The starting design was a three-helix, 66-residue minibinder that lay across a largely hydrophobic helix of the UPF0102 protein SAMN02927928_3074 and reached a nearby strand and loop. All structures and binding outcomes here were computed, not measured in the lab.

Target: MDKALRGAKAHKRGHLAEYVALIHLMLKGYRILGFRLKMPQGEIDILAQKGTRLHLVEVKQRRSHEEAFETVSTIQQERLWQAGLALLEKKPRLRKLDLVIDLYTIAPGQWPRHQINAFEKIERF

Starting binder: MTEEEEYRYFARLLGRIAAGILRRKRERGEDTDAFVEFIRSFGEALVEADPKLEPFRDAFRAAASQ

Folding the sequences together gives this model.
Amino acid sequence: MDKALRGAKAHKRGHLAEYVALIHLMLKGYRILGFRLKMPQGEIDILAQKGTRLHLVEVKQRRSHEEAFETVSTIQQERLWQAGLALLEKKPRLRKLDLVIDLYTIAPGQWPRHQINAFEKIERF
Amino acid sequence: MTEEEEYRYFARLLGRIAAGILRRKRERGEDTDAFVEFIRSFGEALVEADPKLEPFRDAFRAAASQ
Repeated sequence: MDKALRGAKAHKRGHLAEYVALIHLMLKGYRILGFRLKMPQGEIDILAQKGTRLHLVEVKQRRSHEEAFETVSTIQQERLWQAGLALLEKKPRLRKLDLVIDLYTIAPGQWPRHQINAFEKIERF
Repeated sequence: MTEEEEYRYFARLLGRIAAGILRRKRERGEDTDAFVEFIRSFGEALVEADPKLEPFRDAFRAAASQ
């Protein structure tokens, strides 16, 4: 809760979709570990934990959920994956968690869609 | 969409999300009192942090009253 409130407090511009996603995840019982985390590999929109999973959540607002999904390139997926692996190396408390990359999408006239593990990376790491 | 319209749109979206969670809890026979108190309290905290978030608080109040 504290990090979610600080994120909302610091908000100055129209990144409201990210705040909606943040608050929605909180209401669903996710523990928010970070918001707009800057990493050498890129920015992580929302870092959250629920159960044994560490969720790197990418937030997209587009005309449709399908369009939003299509905007996440393979390069961006790889950057998010590498950022998550770096967090596991840096933070011992997180090392036992299963890393997943989620997509949270908002499209007009439709409920938000949260796709857990939307960009599965099954191999090592 | 203007900044004000954007806040209202997302506030309504959050309100509907909260109301949906409450509705599902009631359908399952789950206790809702703790969740209702949480969203009311959280809505007030949002406004304390940033007065521009008043529409969010109002949406949570409306959801809590359903």

Binder helix 1 followed the target helix from Leu16 to Leu27 and also met target Ile106, Trp111 and Pro112. Helices 2 and 3 closed in around target Ile23 and Leu27. Each trial made replacements in the running best, initially this design, and only improvements were carried forward.

## Trial 1: Glu6 and Phe10

The binder replacements were Glu6 to Leu and Phe10 to Gly. Both original residues touched target Leu16, and the phenyl ring also covered target Ala17, Val20 and Ile106. Predicted affinity sank below that of the running best. No reliable pose emerged; glycine may have left a cavity and loosened the helix, but the two effects could not be separated.

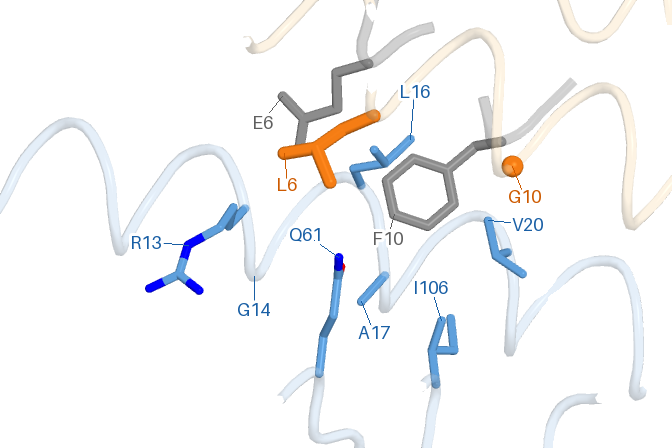
Phe10 to Gly and Glu6 to Leu, with old side chains gray, new ones orange and target residues, including Leu16, Val20 and Ile106, blue. The close-ups each come from a single predicted structure, whose polar contacts are dashed; some don't hold up in repeat predictions, and the text doesn't count them.

## Trial 2: Tyr7 and Tyr9

Binder Tyr7 rested on target Leu16, while binder Tyr9 only grazed the target from Ile106 to Gly109. Given Tyr7 to Lys and Tyr9 to Glu, the binder was expected to bind far worse. Its placement became uncertain, perhaps because charged side chains could not supply the packing of one or both rings.

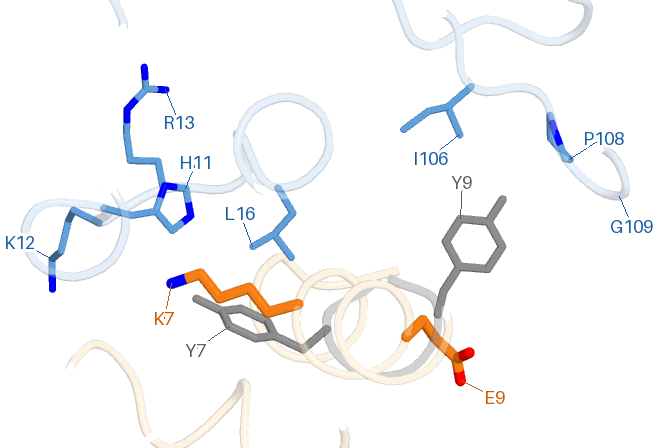
Tyr7 to Lys and Tyr9 to Glu, overlaid on the earlier pose near target Leu16, Ile106 and Pro108.

## Trial 3: Phe56

Phe56 to Asn changed a helix 3 residue that bridged target Leu16 and Ile23. Against the running best, the variant ranked far lower for predicted binding. It could not be placed with confidence, and a small polar amide was presumably a poor partner for two aliphatic side chains.

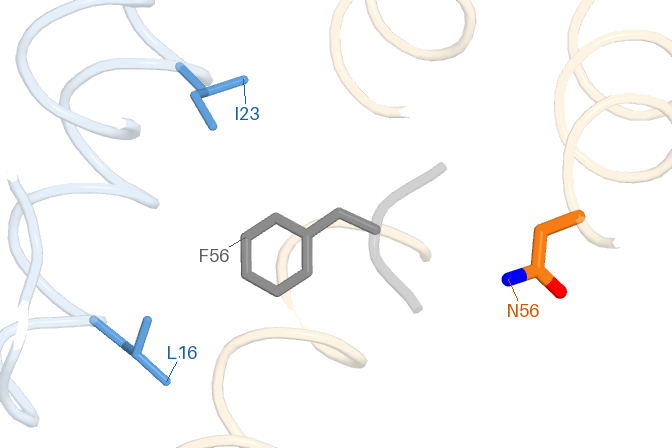
Phe56 to Asn, overlaid on the earlier pose beside target Leu16 and Ile23.

## Trial 4: Phe10 and Phe38

Phe10 to Met, in the patch around target Val20, was paired with Phe38 to Ile, where the ring leaned on target Leu27. By the model's reckoning, the variant bound about as well as the running best. Methionine kept the old contacts and reached target Gln61, while isoleucine made no lasting contact. A flexible hydrophobe could apparently serve at position 10, though opposing effects might have cancelled.

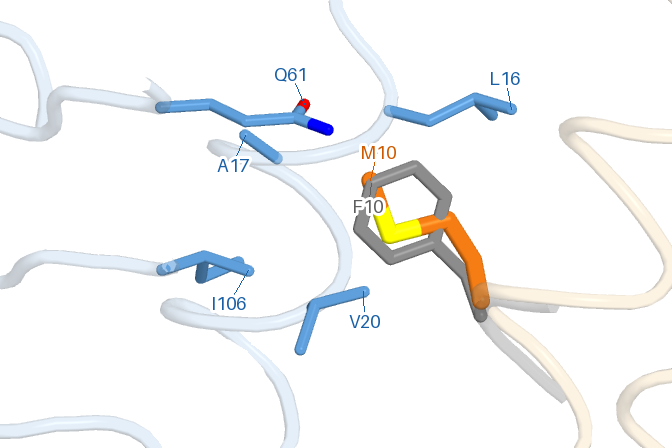
Phe10 to Met among target Leu16, Ala17, Val20, Gln61 and Ile106.

## Trial 5: Phe10

Phe10 to Thr exchanged only the ring lying between target Leu16 and Ile106. The binder showed a computed loss in affinity, with no dependable pose. Threonine, short, partly polar and β-branched, probably covered this hydrophobic patch poorly.

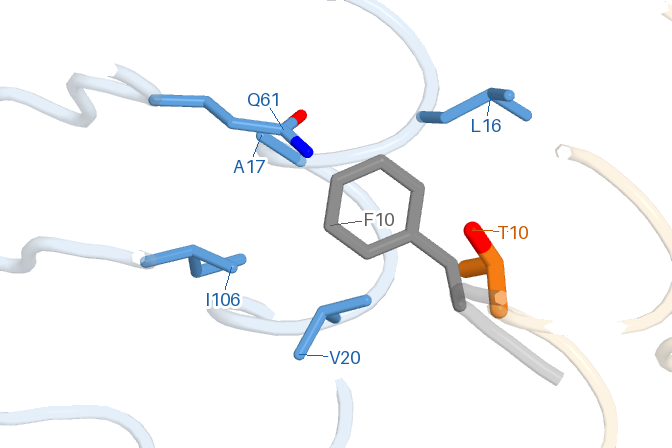
Phe10 to Thr facing target Leu16, Val20 and Ile106.

## Trial 6: Arg16 and Leu46

Binder Arg16 lay against target Trp111, and binder Leu46 against target Ile23. After Arg16 to Phe and Leu46 to Lys, modelled binding was worse than that of the running best. The pose was unresolved. A charge beside target Ile23 was a plausible cause, but the lysine was not tested alone.

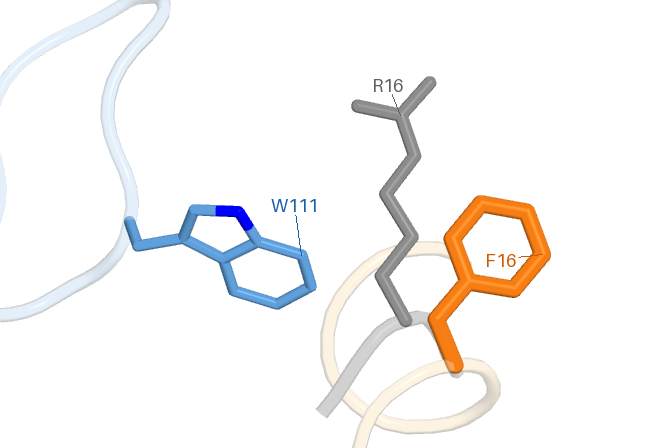
Arg16 to Phe beside target Trp111.

## Trial 7: Arg16

Arg16 to Ala shortened the binder side chain resting on target Trp111. Predicted affinity rose, and the variant became the running best. Alanine still touched the indole, suggesting that a methyl group sufficed and that the flexible, charged arginine had carried a cost.

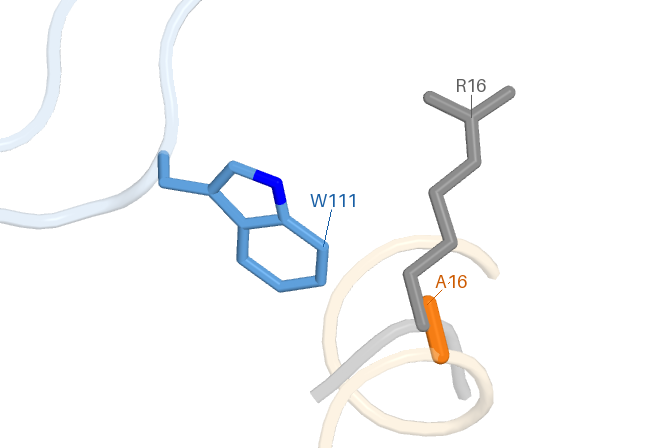
Arg16 to Ala beside target Trp111.

## Trial 8: Leu13 and Phe35

In the new running best, Leu13 touched target Trp111 and Pro112, and binder Phe35 met target Leu27. With Leu13 to Val and Phe35 to Met, the binder was expected to bind worse. Valine kept only the proline contact, methionine held target Leu27, and binder Phe10 gained target Gln61. Valine's shorter reach may have mattered, although neither replacement was isolated.

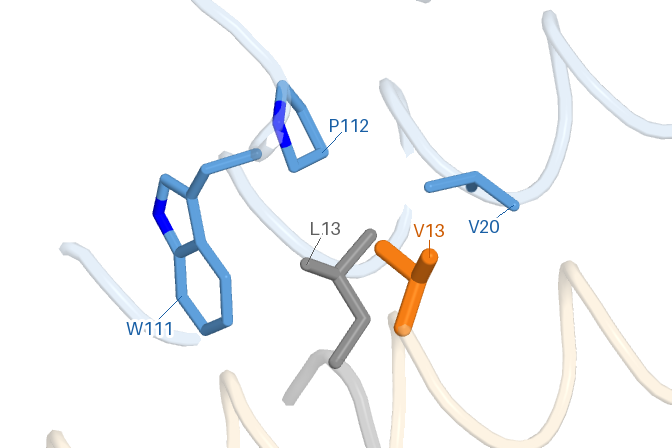
Leu13 to Val near target Val20, Trp111 and Pro112.

## Trial 9: Glu6

Glu6 to Thr altered a helix 1 contact with target Leu16. The variant ranked below the running best for predicted binding. Threonine touched the same leucine, so the contacts did not explain the loss.

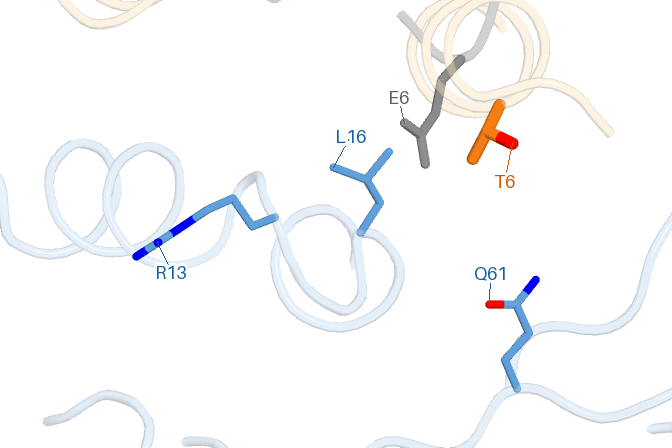
Glu6 to Thr near target Arg13, Leu16 and Gln61.

## Trial 10: Phe10

Phe10 to Asn put an amide where the ring met target Leu16, Val20 and Ile106. The model judged this a far weaker binder than the running best and gave it no trustworthy pose. Burying an amide among aliphatic groups would likely sacrifice hydrogen bonds to water without replacing them.

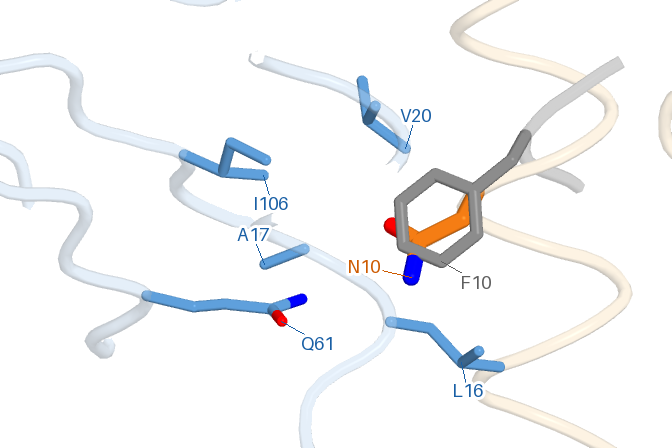
Phe10 to Asn facing target Leu16, Val20 and Ile106.

## Trial 11: Phe10 and Phe38

Phe10 to Leu and Phe38 to Arg replaced the rings on the target's Val20 patch and Leu27, respectively. The binder lost predicted affinity. Leucine preserved the patch contacts, but arginine left target Leu27 and merely brushed its neighbour Met26. Binder Tyr9 gained a hydrogen bond to the backbone of target Ala107, while binder Glu6 left target Leu16. Lost packing at position 38 was one possible cause.

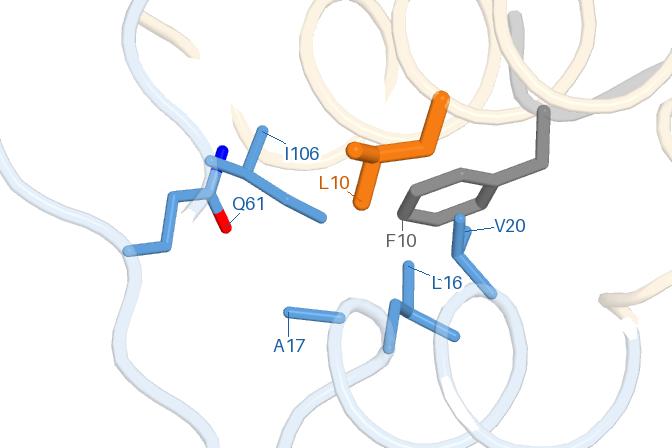
Phe10 to Leu among target Leu16, Val20 and Ile106.

## Trial 12: Phe35

Phe35 to His put a more polar ring at a binder position touching target Leu27. Computed binding was roughly on par with that of the running best. Histidine only skimmed the leucine, and binder Phe10 picked up target Gln61, so close packing at position 35 seemed dispensable.

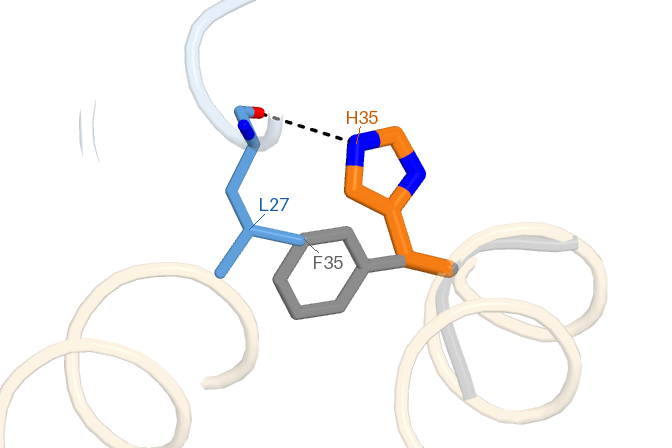
Phe35 to His beside target Leu27, with the old binder superposed on the new pose.

## Trial 13: Phe60

Phe60 to Asn changed a helix 3 residue in contact with target Ile23. Predicted affinity fell far below that of the running best, leaving no credible pose. The amide may have disturbed either the hydrophobic interface or the packing of the binder's own helices.

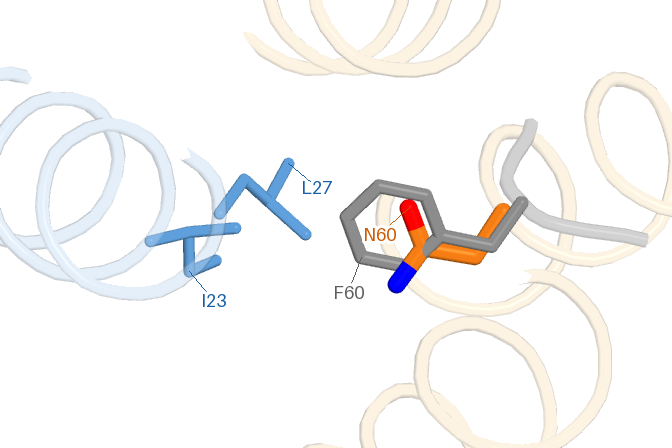
Phe60 to Asn near target Ile23 and Leu27.

## Trial 14: Glu6 and Leu14

Binder Glu6 touched target Leu16, and binder Leu14 sat on target Val20 and Ile23. Given Glu6 to Tyr and Leu14 to Trp, the binder was expected to bind worse. Both new rings made broader contacts, with tyrosine hydrogen-bonding to target Gln61 and tryptophan to the backbone of target Val20. However, the pose shifted, and binder Phe10, Ile17 and Phe35 lost target Leu16, His24 and Leu27, respectively. Although other contacts formed, the added bulk seemed to displace a better fit.

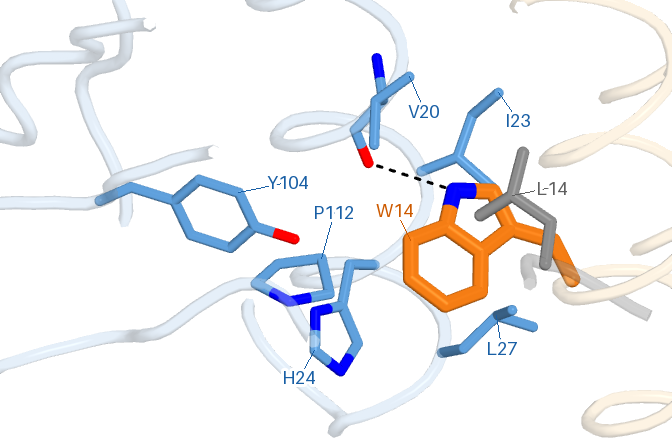
Leu14 to Trp among target Val20, Ile23, His24, Leu27 and Pro112.

## Trial 15: Phe38 and Phe42

Phe38 to Tyr and Phe42 to Ile changed successive turns of helix 2, where the first ring touched target Leu27 and the second target Ile23 and Met26. The variant ranked far higher for predicted binding and became the running best. Those contacts survived, tyrosine added target Met26, and binder Leu46 and Leu53 reached target Tyr19. Together, the replacements may have let helix 2 settle more snugly.

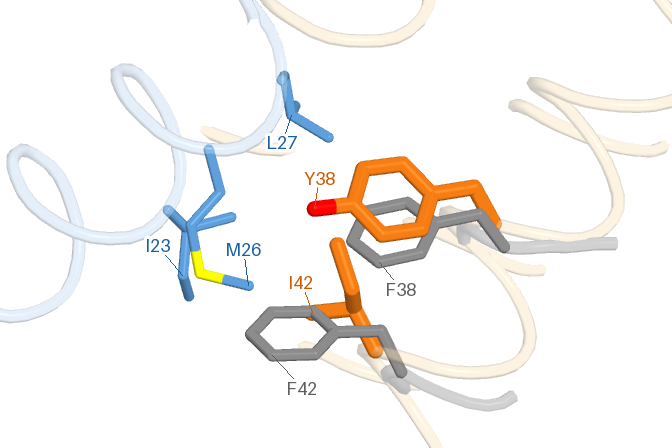
Phe42 to Ile and Phe38 to Tyr against target Ile23, Met26 and Leu27.

## Trial 16: Phe60

Phe60 to Leu trimmed a binder side chain that now touched target Ile23 and Leu27. By the model's estimate this was a stronger binder, and it became the running best. Leucine made no persistent target contact, but binder Phe56 gained target Tyr19 and Val20. Unlike asparagine, a smaller hydrophobe may have preserved internal packing while letting helix 3 seat better.

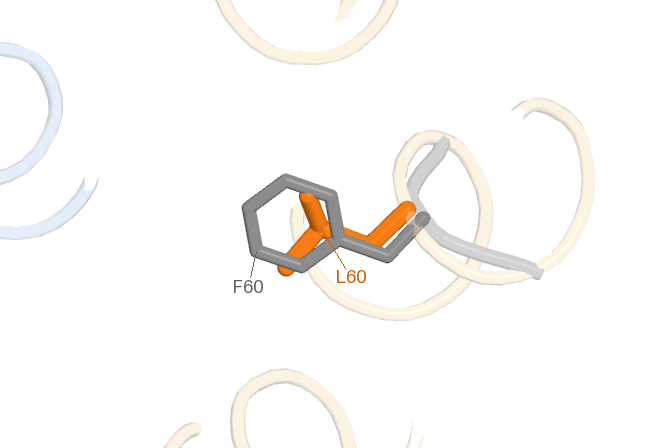
Phe60 to Leu, with the old binder superposed on the new pose and no target residue near enough to draw.

## Trial 17: Ala45

Ala45 to Leu enlarged a helix 2 residue that had no consistent contact with the target. Predicted affinity remained near parity with the running best. Leucine did not engage the target either, which probably explained the indifference.

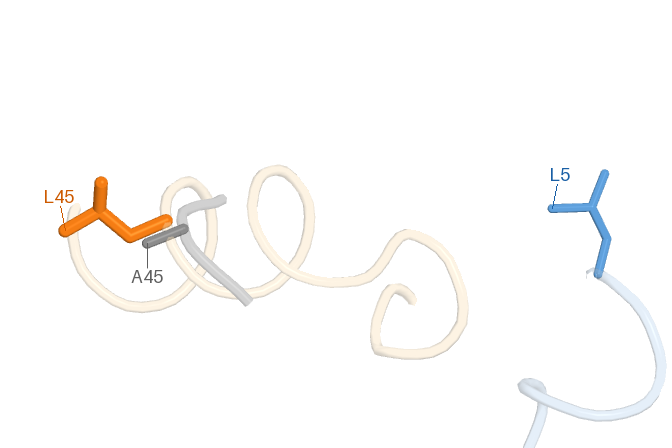
Ala45 to Leu, shown with target Leu5.

## Trial 18: Phe10

Phe10 to Leu was made alone, with the ring now touching target Leu16, Ala17, Val20, Gln61 and Ile106. Modelled binding was comparable to that of the running best. Leucine held target Leu16, Val20 and Ile106, while contacts elsewhere reshuffled. Aromaticity thus seemed unnecessary here, which cast suspicion on the arginine in trial 11, although that background differed.

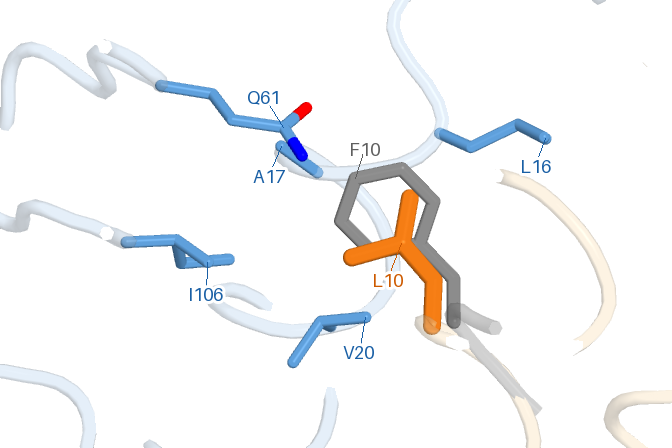
Phe10 to Leu facing target Leu16, Ala17, Val20, Gln61 and Ile106.

## Trial 19: Ala16

Ala16 to Tyr introduced a ring where the binder's methyl group met target Trp111. Predicted affinity stayed about level with the running best, and tyrosine kept the same partner. The earlier gain here therefore probably reflected removing arginine more than making the side chain small.

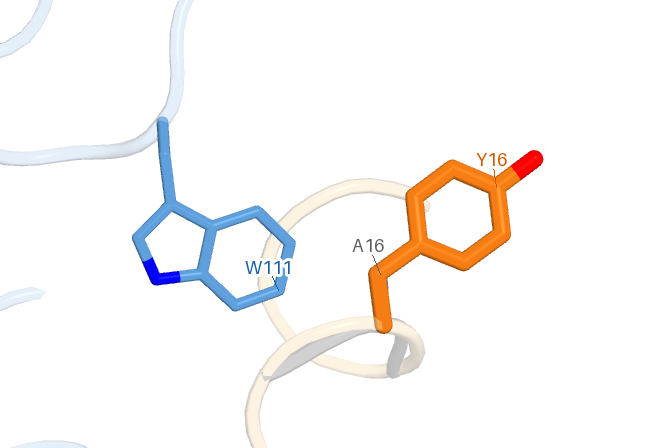
Ala16 to Tyr beside target Trp111.

## What the predictions favor

The best design overall came from trial 16 and carried Arg16 to Ala, Phe38 to Tyr, Phe42 to Ile and Phe60 to Leu. It ranked far above the start for predicted binding, with a confidently modelled interface.

Final binder: MTEEEEYRYFARLLGAIAAGILRRKRERGEDTDAFVEYIRSIGEALVEADPKLEPFRDALRAAASQ

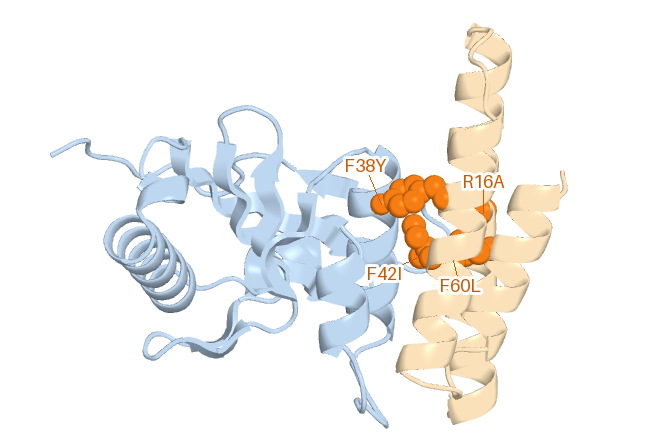
The final complex, with the target pale blue, the binder pale orange and side chains that differ from the start as orange spheres.

The predictions favor a fitted hydrophobic face along the target helix from Leu16 to Leu27. On binder helix 1, position 10 needs a sizeable nonpolar side chain over target Leu16, Val20 and Ile106: phenylalanine, leucine or probably methionine. Alanine or tyrosine suits position 16, opposite target Trp111, and glutamate is preferred to threonine at position 6. Binder Tyr7, Tyr9, Leu13 and Leu14 appear worth keeping, though they were changed only in pairs.

On helix 2, the favored combination is Tyr38 with Ile42, covering target Ile23, Met26 and Leu27, while binder Leu46 and the loop residue Leu53 reach target Tyr19. Helix 3 does best with Phe56 against the target and leucine at position 60. Binder positions 35 and 45 appear more forgiving.

The predictions argue most clearly against small polar residues at binder positions 10, 56 and 60. More tentatively, they disfavor charges at 38 and 46, and added bulk at 6 and 14 that wins local contacts while shifting the rest of the interface.